User: The surface this nanobody covers is a mostly helical, largely nonpolar face of a DUF3717 domain-containing protein from Comamonadaceae.

Target sequence: MSQLHFAQLNAALSRCMAEHPPEGQEHRLHADANLMGGLWARMVVERLDTVDLVDVDVRVQQAIELWSPAT

Starting binder: DVQLVESGGGLVQAGGSLRVSCAASGRTSSIFDMGWFRQAPGKEREFVAAINWIFGVTYYADSVKGRFTISRDSAKNTVYLQMNSLKPEDTAVYYCAALRPLSGGNPYSASGYDYWGQGTQVTVSS

Computed backbone of the complex, before any changes:
Amino acid sequence: MSQLHFAQLNAALSRCMAEHPPEGQEHRLHADANLMGGLWARMVVERLDTVDLVDVDVRVQQAIELWSPAT
Amino acid sequence: DVQLVESGGGLVQAGGSLRVSCAASGRTSSIFDMGWFRQAPGKEREFVAAINWIFGVTYYADSVKGRFTISRDSAKNTVYLQMNSLKPEDTAVYYCAALRPLSGGNPYSASGYDYWGQGTQVTVSS
Repeated sequence: MSQLHFAQLNAALSRCMAEHPPEGQEHRLHADANLMGGLWARMVVERLDTVDLVDVDVRVQQAIELWSPAT
Repeated sequence: DVQLVESGGGLVQAGGSLRVSCAASGRTSSIFDMGWFRQAPGKEREFVAAINWIFGVTYYADSVKGRFTISRDSAKNTVYLQMNSLKPEDTAVYYCAALRPLSGGNPYSASGYDYWGQGTQVTVSS
């Protein structure tokens, strides 16, 4: 069973937001940052270090892969 | 850079309430999380509570859940910690901290935060 670690999510989200900072008076985020942000918030509120990938929306998984640091 | 200034610390009797504030200035648009840590003499700095600036969620250490409430006034770039039902073990220096989304660090850990205030003393007498 494959797991997603908070550190992976946090790094991907951080990289996306560094590239696409919040914009406008509503602090509009890049679509991928919004997707990852929902999971980020859940993991932080529930103090989860990991979640099962089966429980993660596929679009969130794709955003994490896209924004994950290569090295 | 971001500057953090705490206020509102003091002496209070057990069972009482106190509210501490942290005003942020400087490049505040880069803040992702803002929150509170505390350090009692001879102990490590420990997480208390934080609010995410972007997603608006609040989260707490188990030891303060139900007693402490973190809130934010976005117009003033200020975060508040309302501390109710205070206990002598809540006695500590309370530090405001801010996290930018660059580190990939754990928001429950002091090492994950980039900016720190000078601290404000909270003393709860029995």

How do they fit together?

Advisor: The binder's CDR1 and CDR2 gather around the target's Met17 and Trp40, while CDR3 spans the target's Phe6, Asn10, Ala18 and Val44. Numbering runs sequentially along each chain, without an antibody scheme. All structures and binding effects here are computed, and only experiments could confirm them.

User: Does Val57Leu in the binder's CDR2 weaken or strengthen the association?

Advisor: It is predicted to do neither. Valine rests on the target's Ala41 and Val45, and the longer leucine also reaches Val44. However, binder Gly105 loses its backbone hydrogen bond to the target's Asn10, which may offset the gain. The starting binder remains the working design.

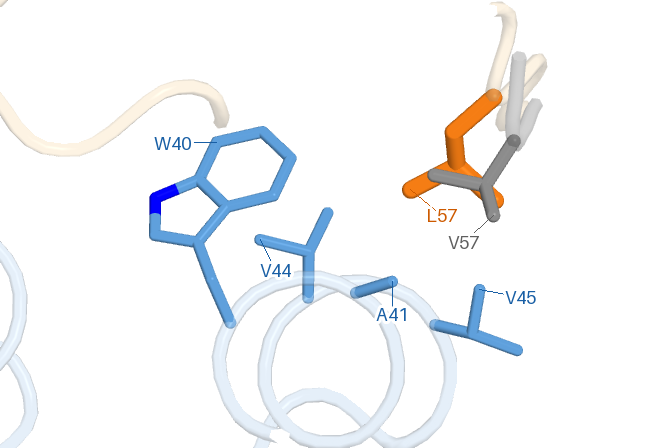
Val57Leu near target Trp40, Ala41, Val44 and Val45, with the old side chain gray, the new one orange and target residues blue. The close-ups each come from a single predicted structure, whose polar contacts are dashed; only those that persist from model to model count as bonds in the text.

User: How does Leu102Gly, in CDR3, affect the bound state?

Advisor: The modelled bound state is greatly stabilised, so this becomes the working design. Leucine lies against the target's Ala18, whereas glycine only grazes Ser14 and Ala18. Binder Pro101 trades a hydrogen bond to the target's Ser14 for contact with Pro22, binder Pro107 shifts from the target's Val44 to Trp40, and binder Asp33 leaves Trp40. Removing the side chain plausibly lets the loop settle more comfortably.

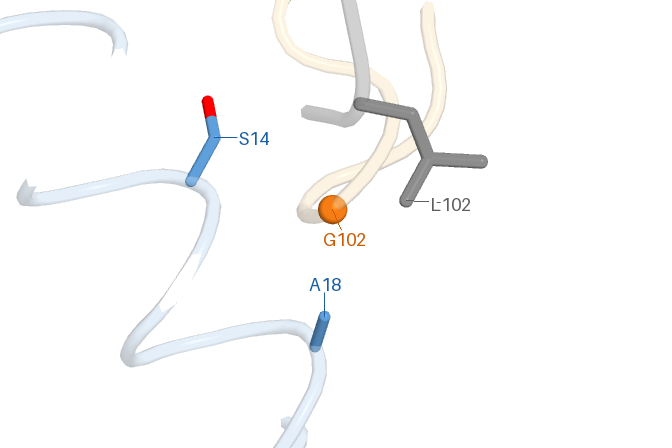
Leu102Gly beside target Ser14 and Ala18.

User: Is Pro107Asp better, worse or a tie?

Advisor: Worse, by prediction, so proline stays. Its ring sits against the target's Phe6 and Trp40, while aspartate makes a backbone hydrogen bond to Arg47 instead. Neighbouring binder residues find new contacts, but others let go of the target's Asn10, Pro22 and Val45. A charged, more flexible residue probably suits this aromatic patch poorly.

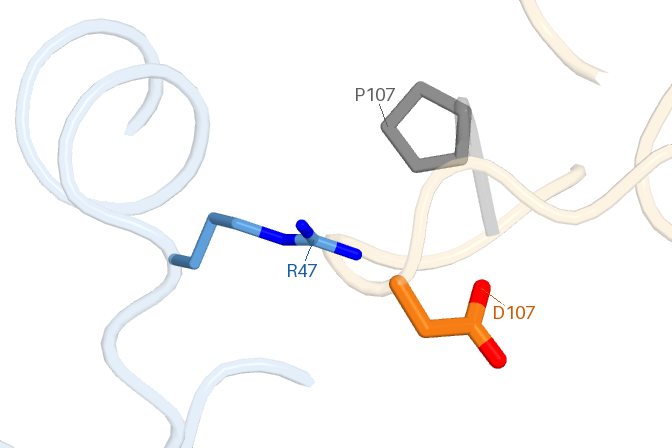
Pro107Asp near target Arg47, with the old binder laid onto the new pose.

User: Does Val57Leu help or hurt now that position 102 is glycine?

Advisor: It is predicted to hurt badly and is dropped. Leucine again adds the target's Val44, and the Gly105 bond to the target's Asn10 again disappears. This time binder Phe55 also loses the target's Trp40, although binder Asp33 and Pro107 gain contacts. A substitution that is neutral in one background can evidently be costly in another.

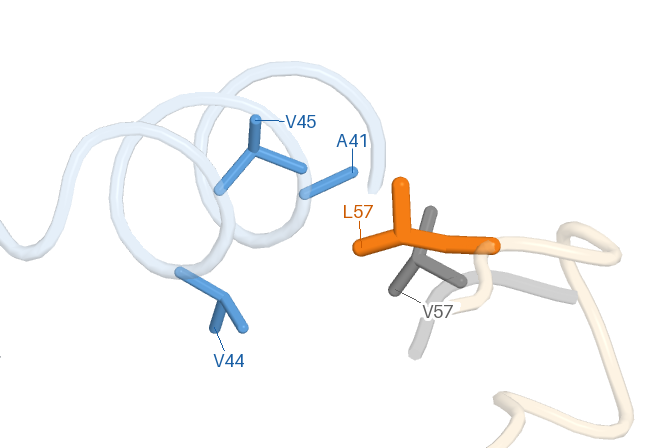
Val57Leu beside target Ala41, Val44 and Val45.

User: What happens to binding with Phe55Leu/Tyr108Ser?

Advisor: Predicted binding falls sharply, and the pair is discarded. Binder Phe55 normally nestles among the target's Leu13, Leu29, Gly37 and Trp40. Binder Tyr108 lies against the target's Val44 and Arg47 and hydrogen-bonds to the Val44 backbone. With both rings gone, no reliable binding arrangement emerges, and neither substitution can be blamed alone.

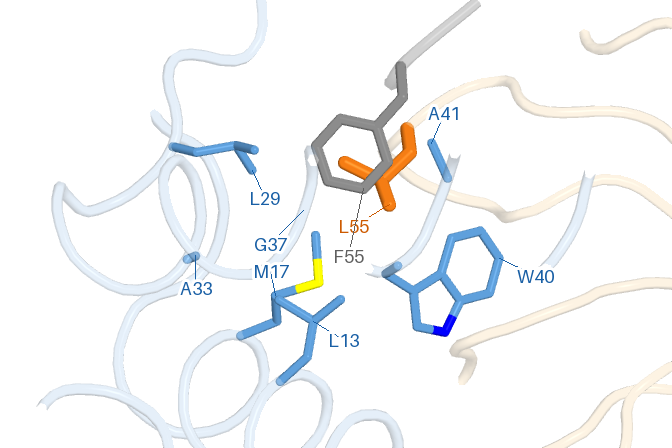
Phe55Leu among target Leu13, Leu29, Gly37 and Trp40.

User: Does Gly104Trp, in CDR3, weaken or strengthen the association?

Advisor: It weakens the predicted association greatly, so glycine stays. In the working design, its backbone hydrogen-bonds to the target's Asn10 and Ser14. Tryptophan keeps only the Asn10 bond while pressing on Leu13, Ser14 and Met17, and binder Pro101 loses the target's Met17 and Pro22. The bulky ring seems to displace better interactions than it makes.

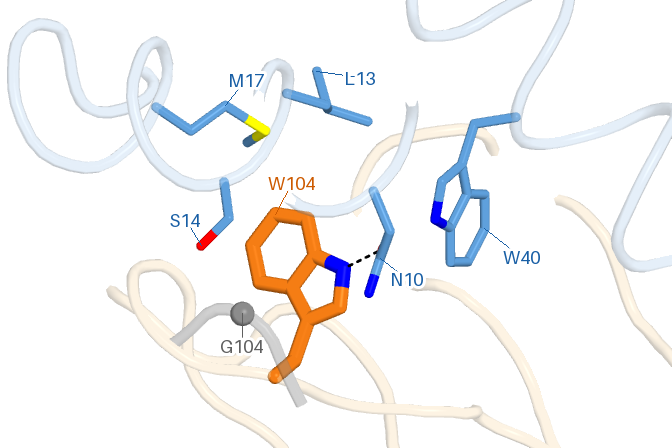
Gly104Trp near target Asn10, Leu13, Ser14 and Met17.

User: What does Val57Ile do to the bound state?

Advisor: The computed bound state is essentially unaltered, and valine is retained. Isoleucine keeps the target's Ala41 and Val45 and adds Val44, without leucine's losses elsewhere. It seems to fit, but the extra contact brings no clear benefit.

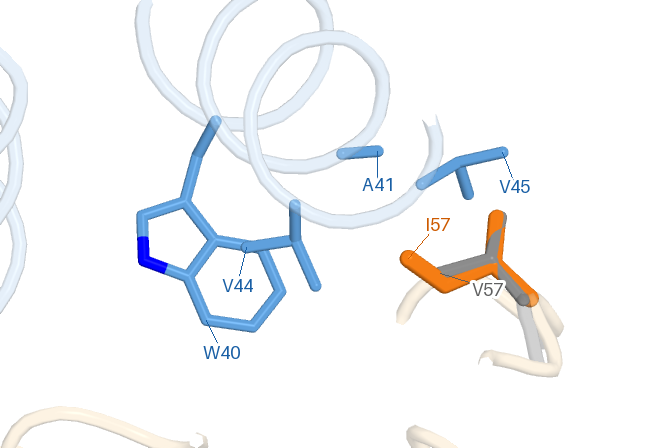
Val57Ile beside target Ala41, Val44 and Val45.

User: How would you tag Phe32Tyr in CDR1: better, worse or tie?

Advisor: A predicted tie, leaving the working design as it is. Phenylalanine touches the target's Met17 and Trp40, while tyrosine touches Met17 and Pro22. Both supply a flat ring against the methionine, and the exchanged contacts may be worth about the same.

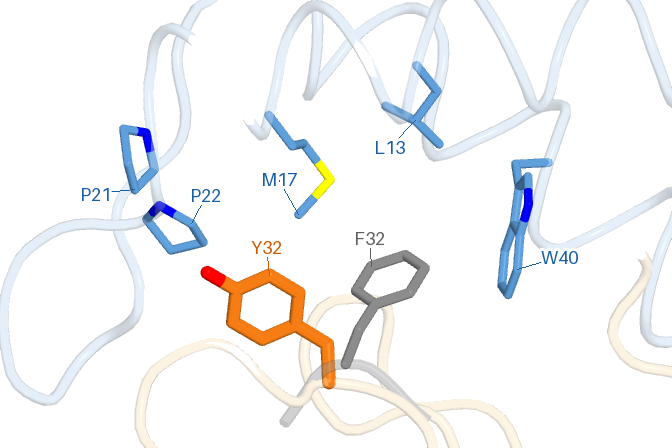
Phe32Tyr near target Met17, Pro22 and Trp40.

User: Does Tyr59Ile, in CDR2, help or hurt?

Advisor: It hurts a great deal in the prediction, so tyrosine stays. Both side chains touch the target's Val44, and binder Pro107 even regains that residue, so the contacts do not explain the drop. A broad ring may cover this spot better than a short, branched chain.

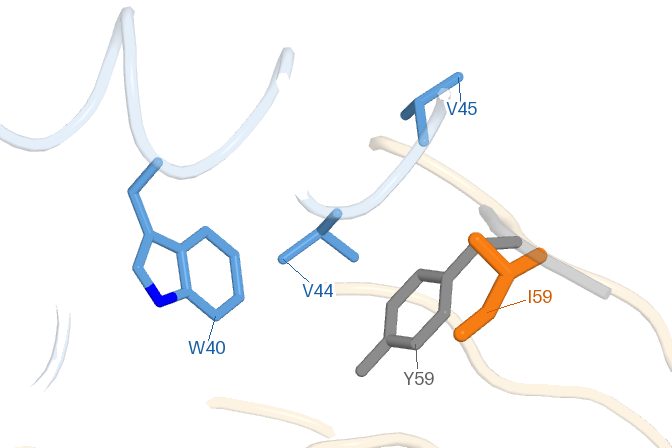
Tyr59Ile near target Trp40, Val44 and Val45.

User: Suppose Thr58Ser goes in next door. What happens to binding?

Advisor: Binding is expected to stay put, and threonine is kept. Either residue only brushes the target's Val45, so the missing methyl group probably has little to do at the interface.

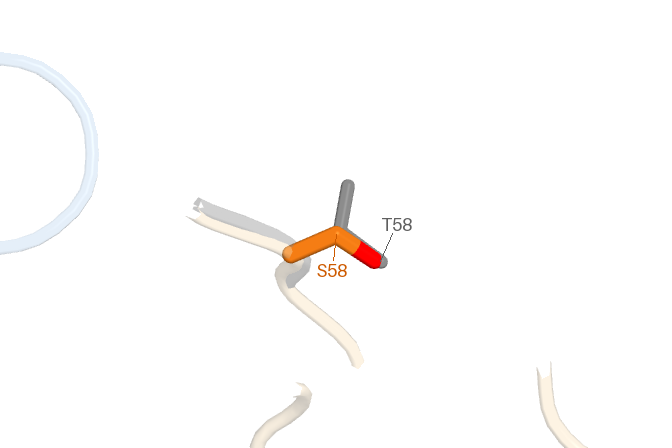
Thr58Ser, with no target residue close enough to be drawn.

User: Does Ile54Leu/Pro107Leu weaken or strengthen the association?

Advisor: It weakens it severely in the model and is not adopted. In the working design, binder Ile54 fits against the target's loop residues Pro22, His27 and Leu29, and binder Pro107 against its Phe6 and Trp40. The variant has no dependable placement. Both replacements are nonpolar, so shape or loop stiffness may matter, though their effects cannot be separated.

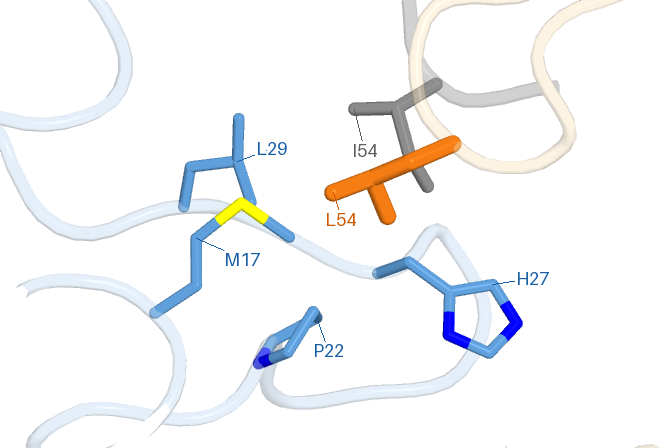
Ile54Leu near target Pro22, His27 and Leu29.

User: How would you characterise the impact of Asn52Tyr/Tyr59Val on the bound state?

Advisor: It is predicted to be strongly destabilised, so both original residues stay. Binder Asn52 sits against the target's Trp40, and Tyr59 against its Val44, but the variant's position is too uncertain to assign contacts. Crowding at 52, loss of the ring at 59, or both could be responsible.

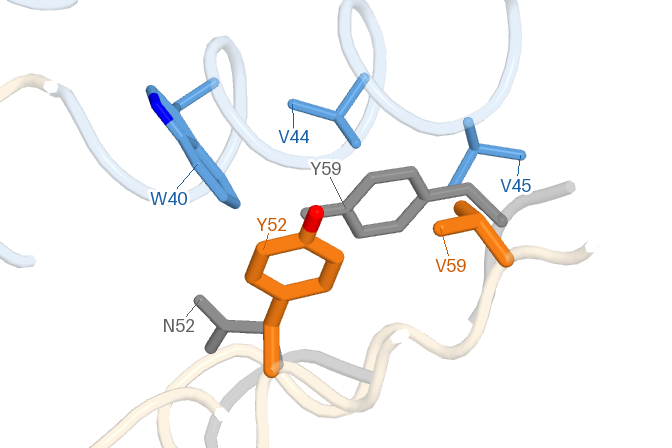
Asn52Tyr/Tyr59Val near target Trp40, Val44 and Val45.

User: Is Phe55Glu/Tyr108Phe better, worse or a tie?

Advisor: Far worse, as computed, and it is set aside. No trustworthy complex emerges. Glutamate would bring a charge to the nonpolar pocket around the target's Leu13, Leu29 and Trp40, while phenylalanine lacks the hydroxyl that presumably bonds to the target's Val44 backbone. Either could be costly.

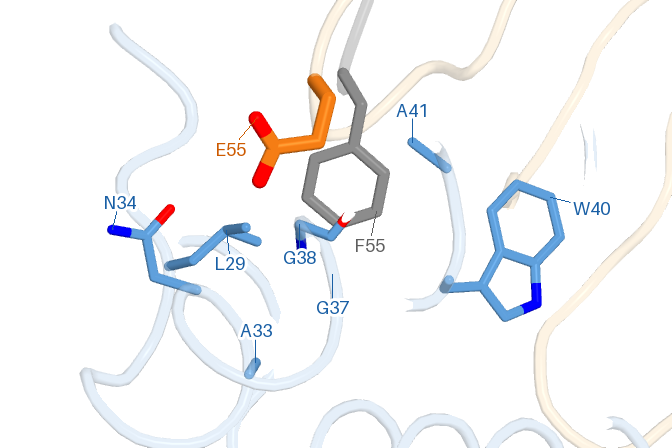
Phe55Glu near target Leu29, Gly37 and Trp40.

User: Does Phe55Ile/Tyr108Ser help or hurt?

Advisor: It is expected to hurt heavily, so the working design stands. Again the binder finds no convincing placement. Isoleucine is nonpolar but cannot mimic a flat ring over the target's Gly37, and serine offers little surface for the target's Val44 and Arg47. Their separate contributions remain unknown.

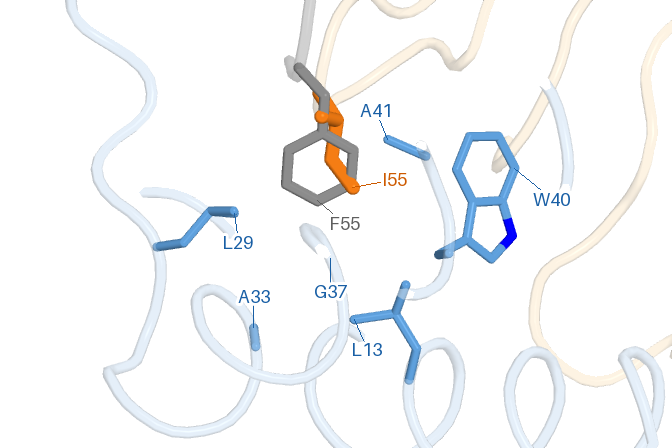
Phe55Ile among target Leu13, Leu29, Gly37 and Trp40.

User: What happens to binding with Pro101Tyr in CDR3?

Advisor: Predicted binding increases, and this joins Leu102Gly in the working design. Proline touches the target's Met17 and Pro22; tyrosine keeps both and extends to Pro21. Aromatic rings often stack well on prolines, which may outweigh binder Pro107 losing the target's Trp40.

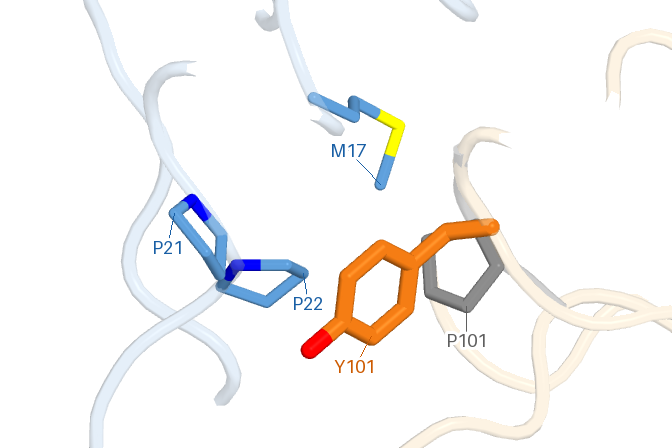
Pro101Tyr beside target Met17, Pro21 and Pro22.

User: Does Gly104Thr weaken or strengthen the association?

Advisor: It weakens the computed association, and glycine remains. Like tryptophan, threonine keeps the backbone bond to the target's Asn10 but loses the one to Ser14. Even a modest side chain seems to disturb the loop's close approach to this helix.

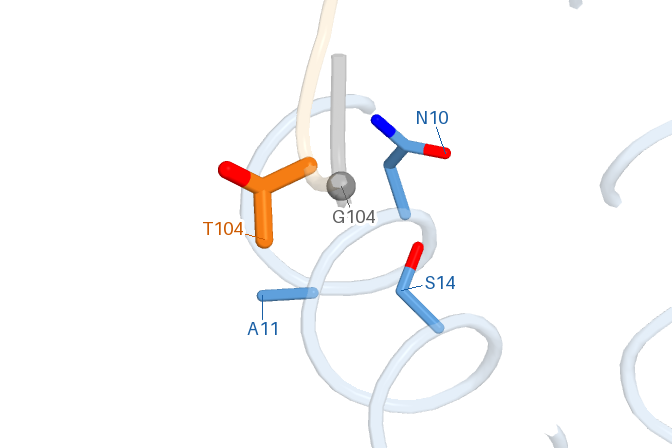
Gly104Thr near target Asn10, Ala11 and Ser14.

User: How does Phe32Ala/Ile54Leu affect the bound state?

Advisor: The predicted bound state is greatly destabilised, so neither is kept. Alanine gives up phenylalanine's hold on the target's Met17 and Trp40 and makes no lasting contact. Leucine retains the target's Pro22 and gains Met17 but leaves His27 and Leu29. Both losses plausibly contribute.

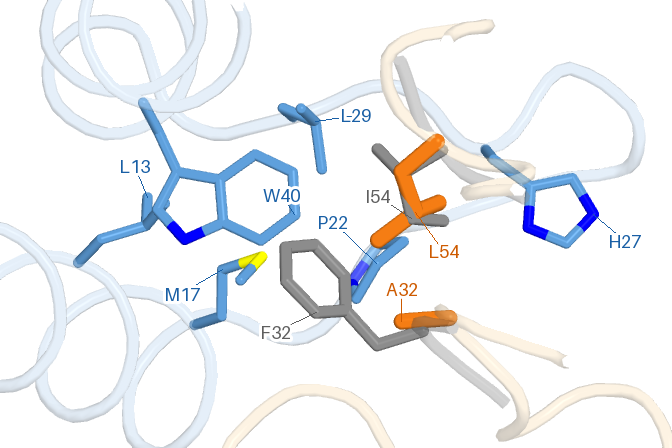
Phe32Ala/Ile54Leu near target Met17, Pro22, His27, Leu29 and Trp40.

User: How would you tag Trp53Val/Val57Met: better, worse or tie?

Advisor: Better in the prediction, and both enter the working design. Binder position 53 only skims the target's His27, before and after. Methionine keeps valine's contacts with the target's Ala41 and Val45 and adds Trp40 and Val44, while binder Pro107 also regains Val44. An unbranched, flexible chain may follow this helix better than leucine or isoleucine, but this round cannot divide the credit.

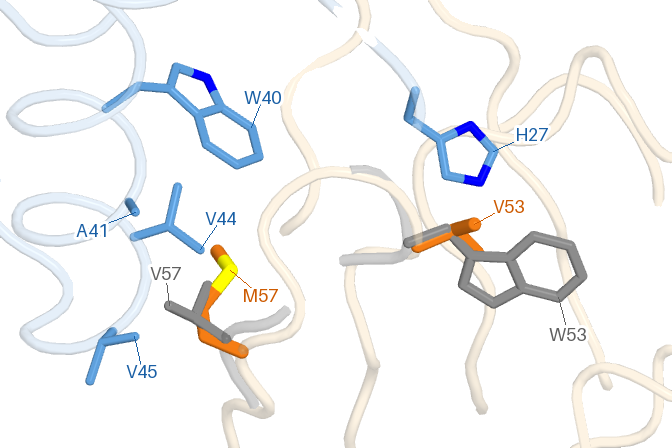
Trp53Val/Val57Met near target His27, Trp40, Ala41, Val44 and Val45.

User: Does Gly104Tyr help or hurt?

Advisor: It is predicted to hurt, so glycine is retained. Tyrosine touches the target's Ala11, Ser14, Arg15 and Pro69 and keeps the Asn10 bond, yet the backbone bond to Ser14 vanishes again. Added surface apparently fails to make up for glycine's close fit.

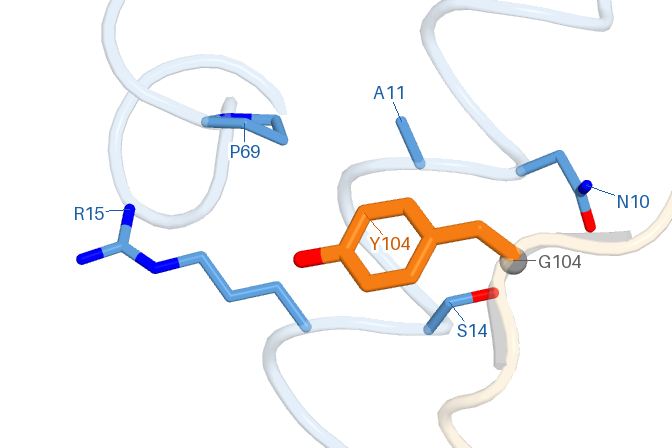
Gly104Tyr near target Asn10, Ala11, Ser14, Arg15 and Pro69.

User: Which design comes out best overall?

Advisor: The one carrying Trp53Val/Val57Met/Pro101Tyr/Leu102Gly. It is predicted to bind far better than the starting nanobody, with a confidently modelled interface.

Its sequence is: DVQLVESGGGLVQAGGSLRVSCAASGRTSSIFDMGWFRQAPGKEREFVAAINVIFGMTYYADSVKGRFTISRDSAKNTVYLQMNSLKPEDTAVYYCAALRYGSGGNPYSASGYDYWGQGTQVTVSS

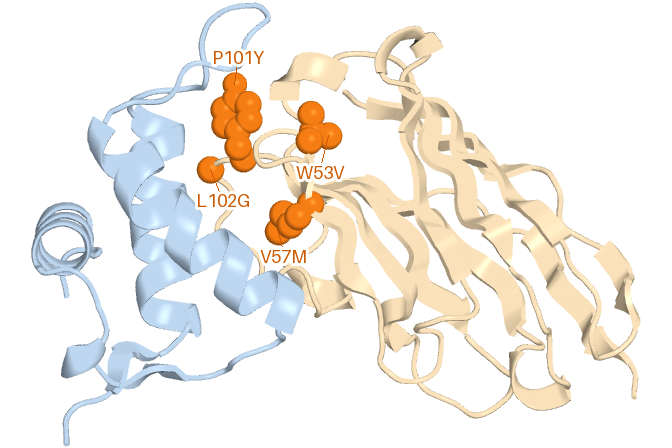
The whole final complex, with the target pale blue, the binder pale orange and the side chains that differ from the start as orange spheres.

User: What does this target want from a binder?

Advisor: The predictions favor nonpolar coverage around the target's Met17, Trp40 and Val44. On the binder, that means phenylalanine or tyrosine at 32, tyrosine at 59, and tyrosine at 101 against the target's Pro21 and Pro22. Methionine at 57 is favored together with valine at 53. Binder Asn52, Ile54, Phe55 and Tyr108 look worth preserving, though they are only changed in pairs.

In CDR3, the predictions favor glycine at 102, glycine at 104 for backbone bonds to the target's Asn10 and Ser14, and proline at 107 against its Phe6. They argue against side chains at 104, aspartate at 107, leucine at 57 once 102 is glycine, and stripping rings from the contact surface. Extra contacts appear worthwhile only when the surrounding fit survives.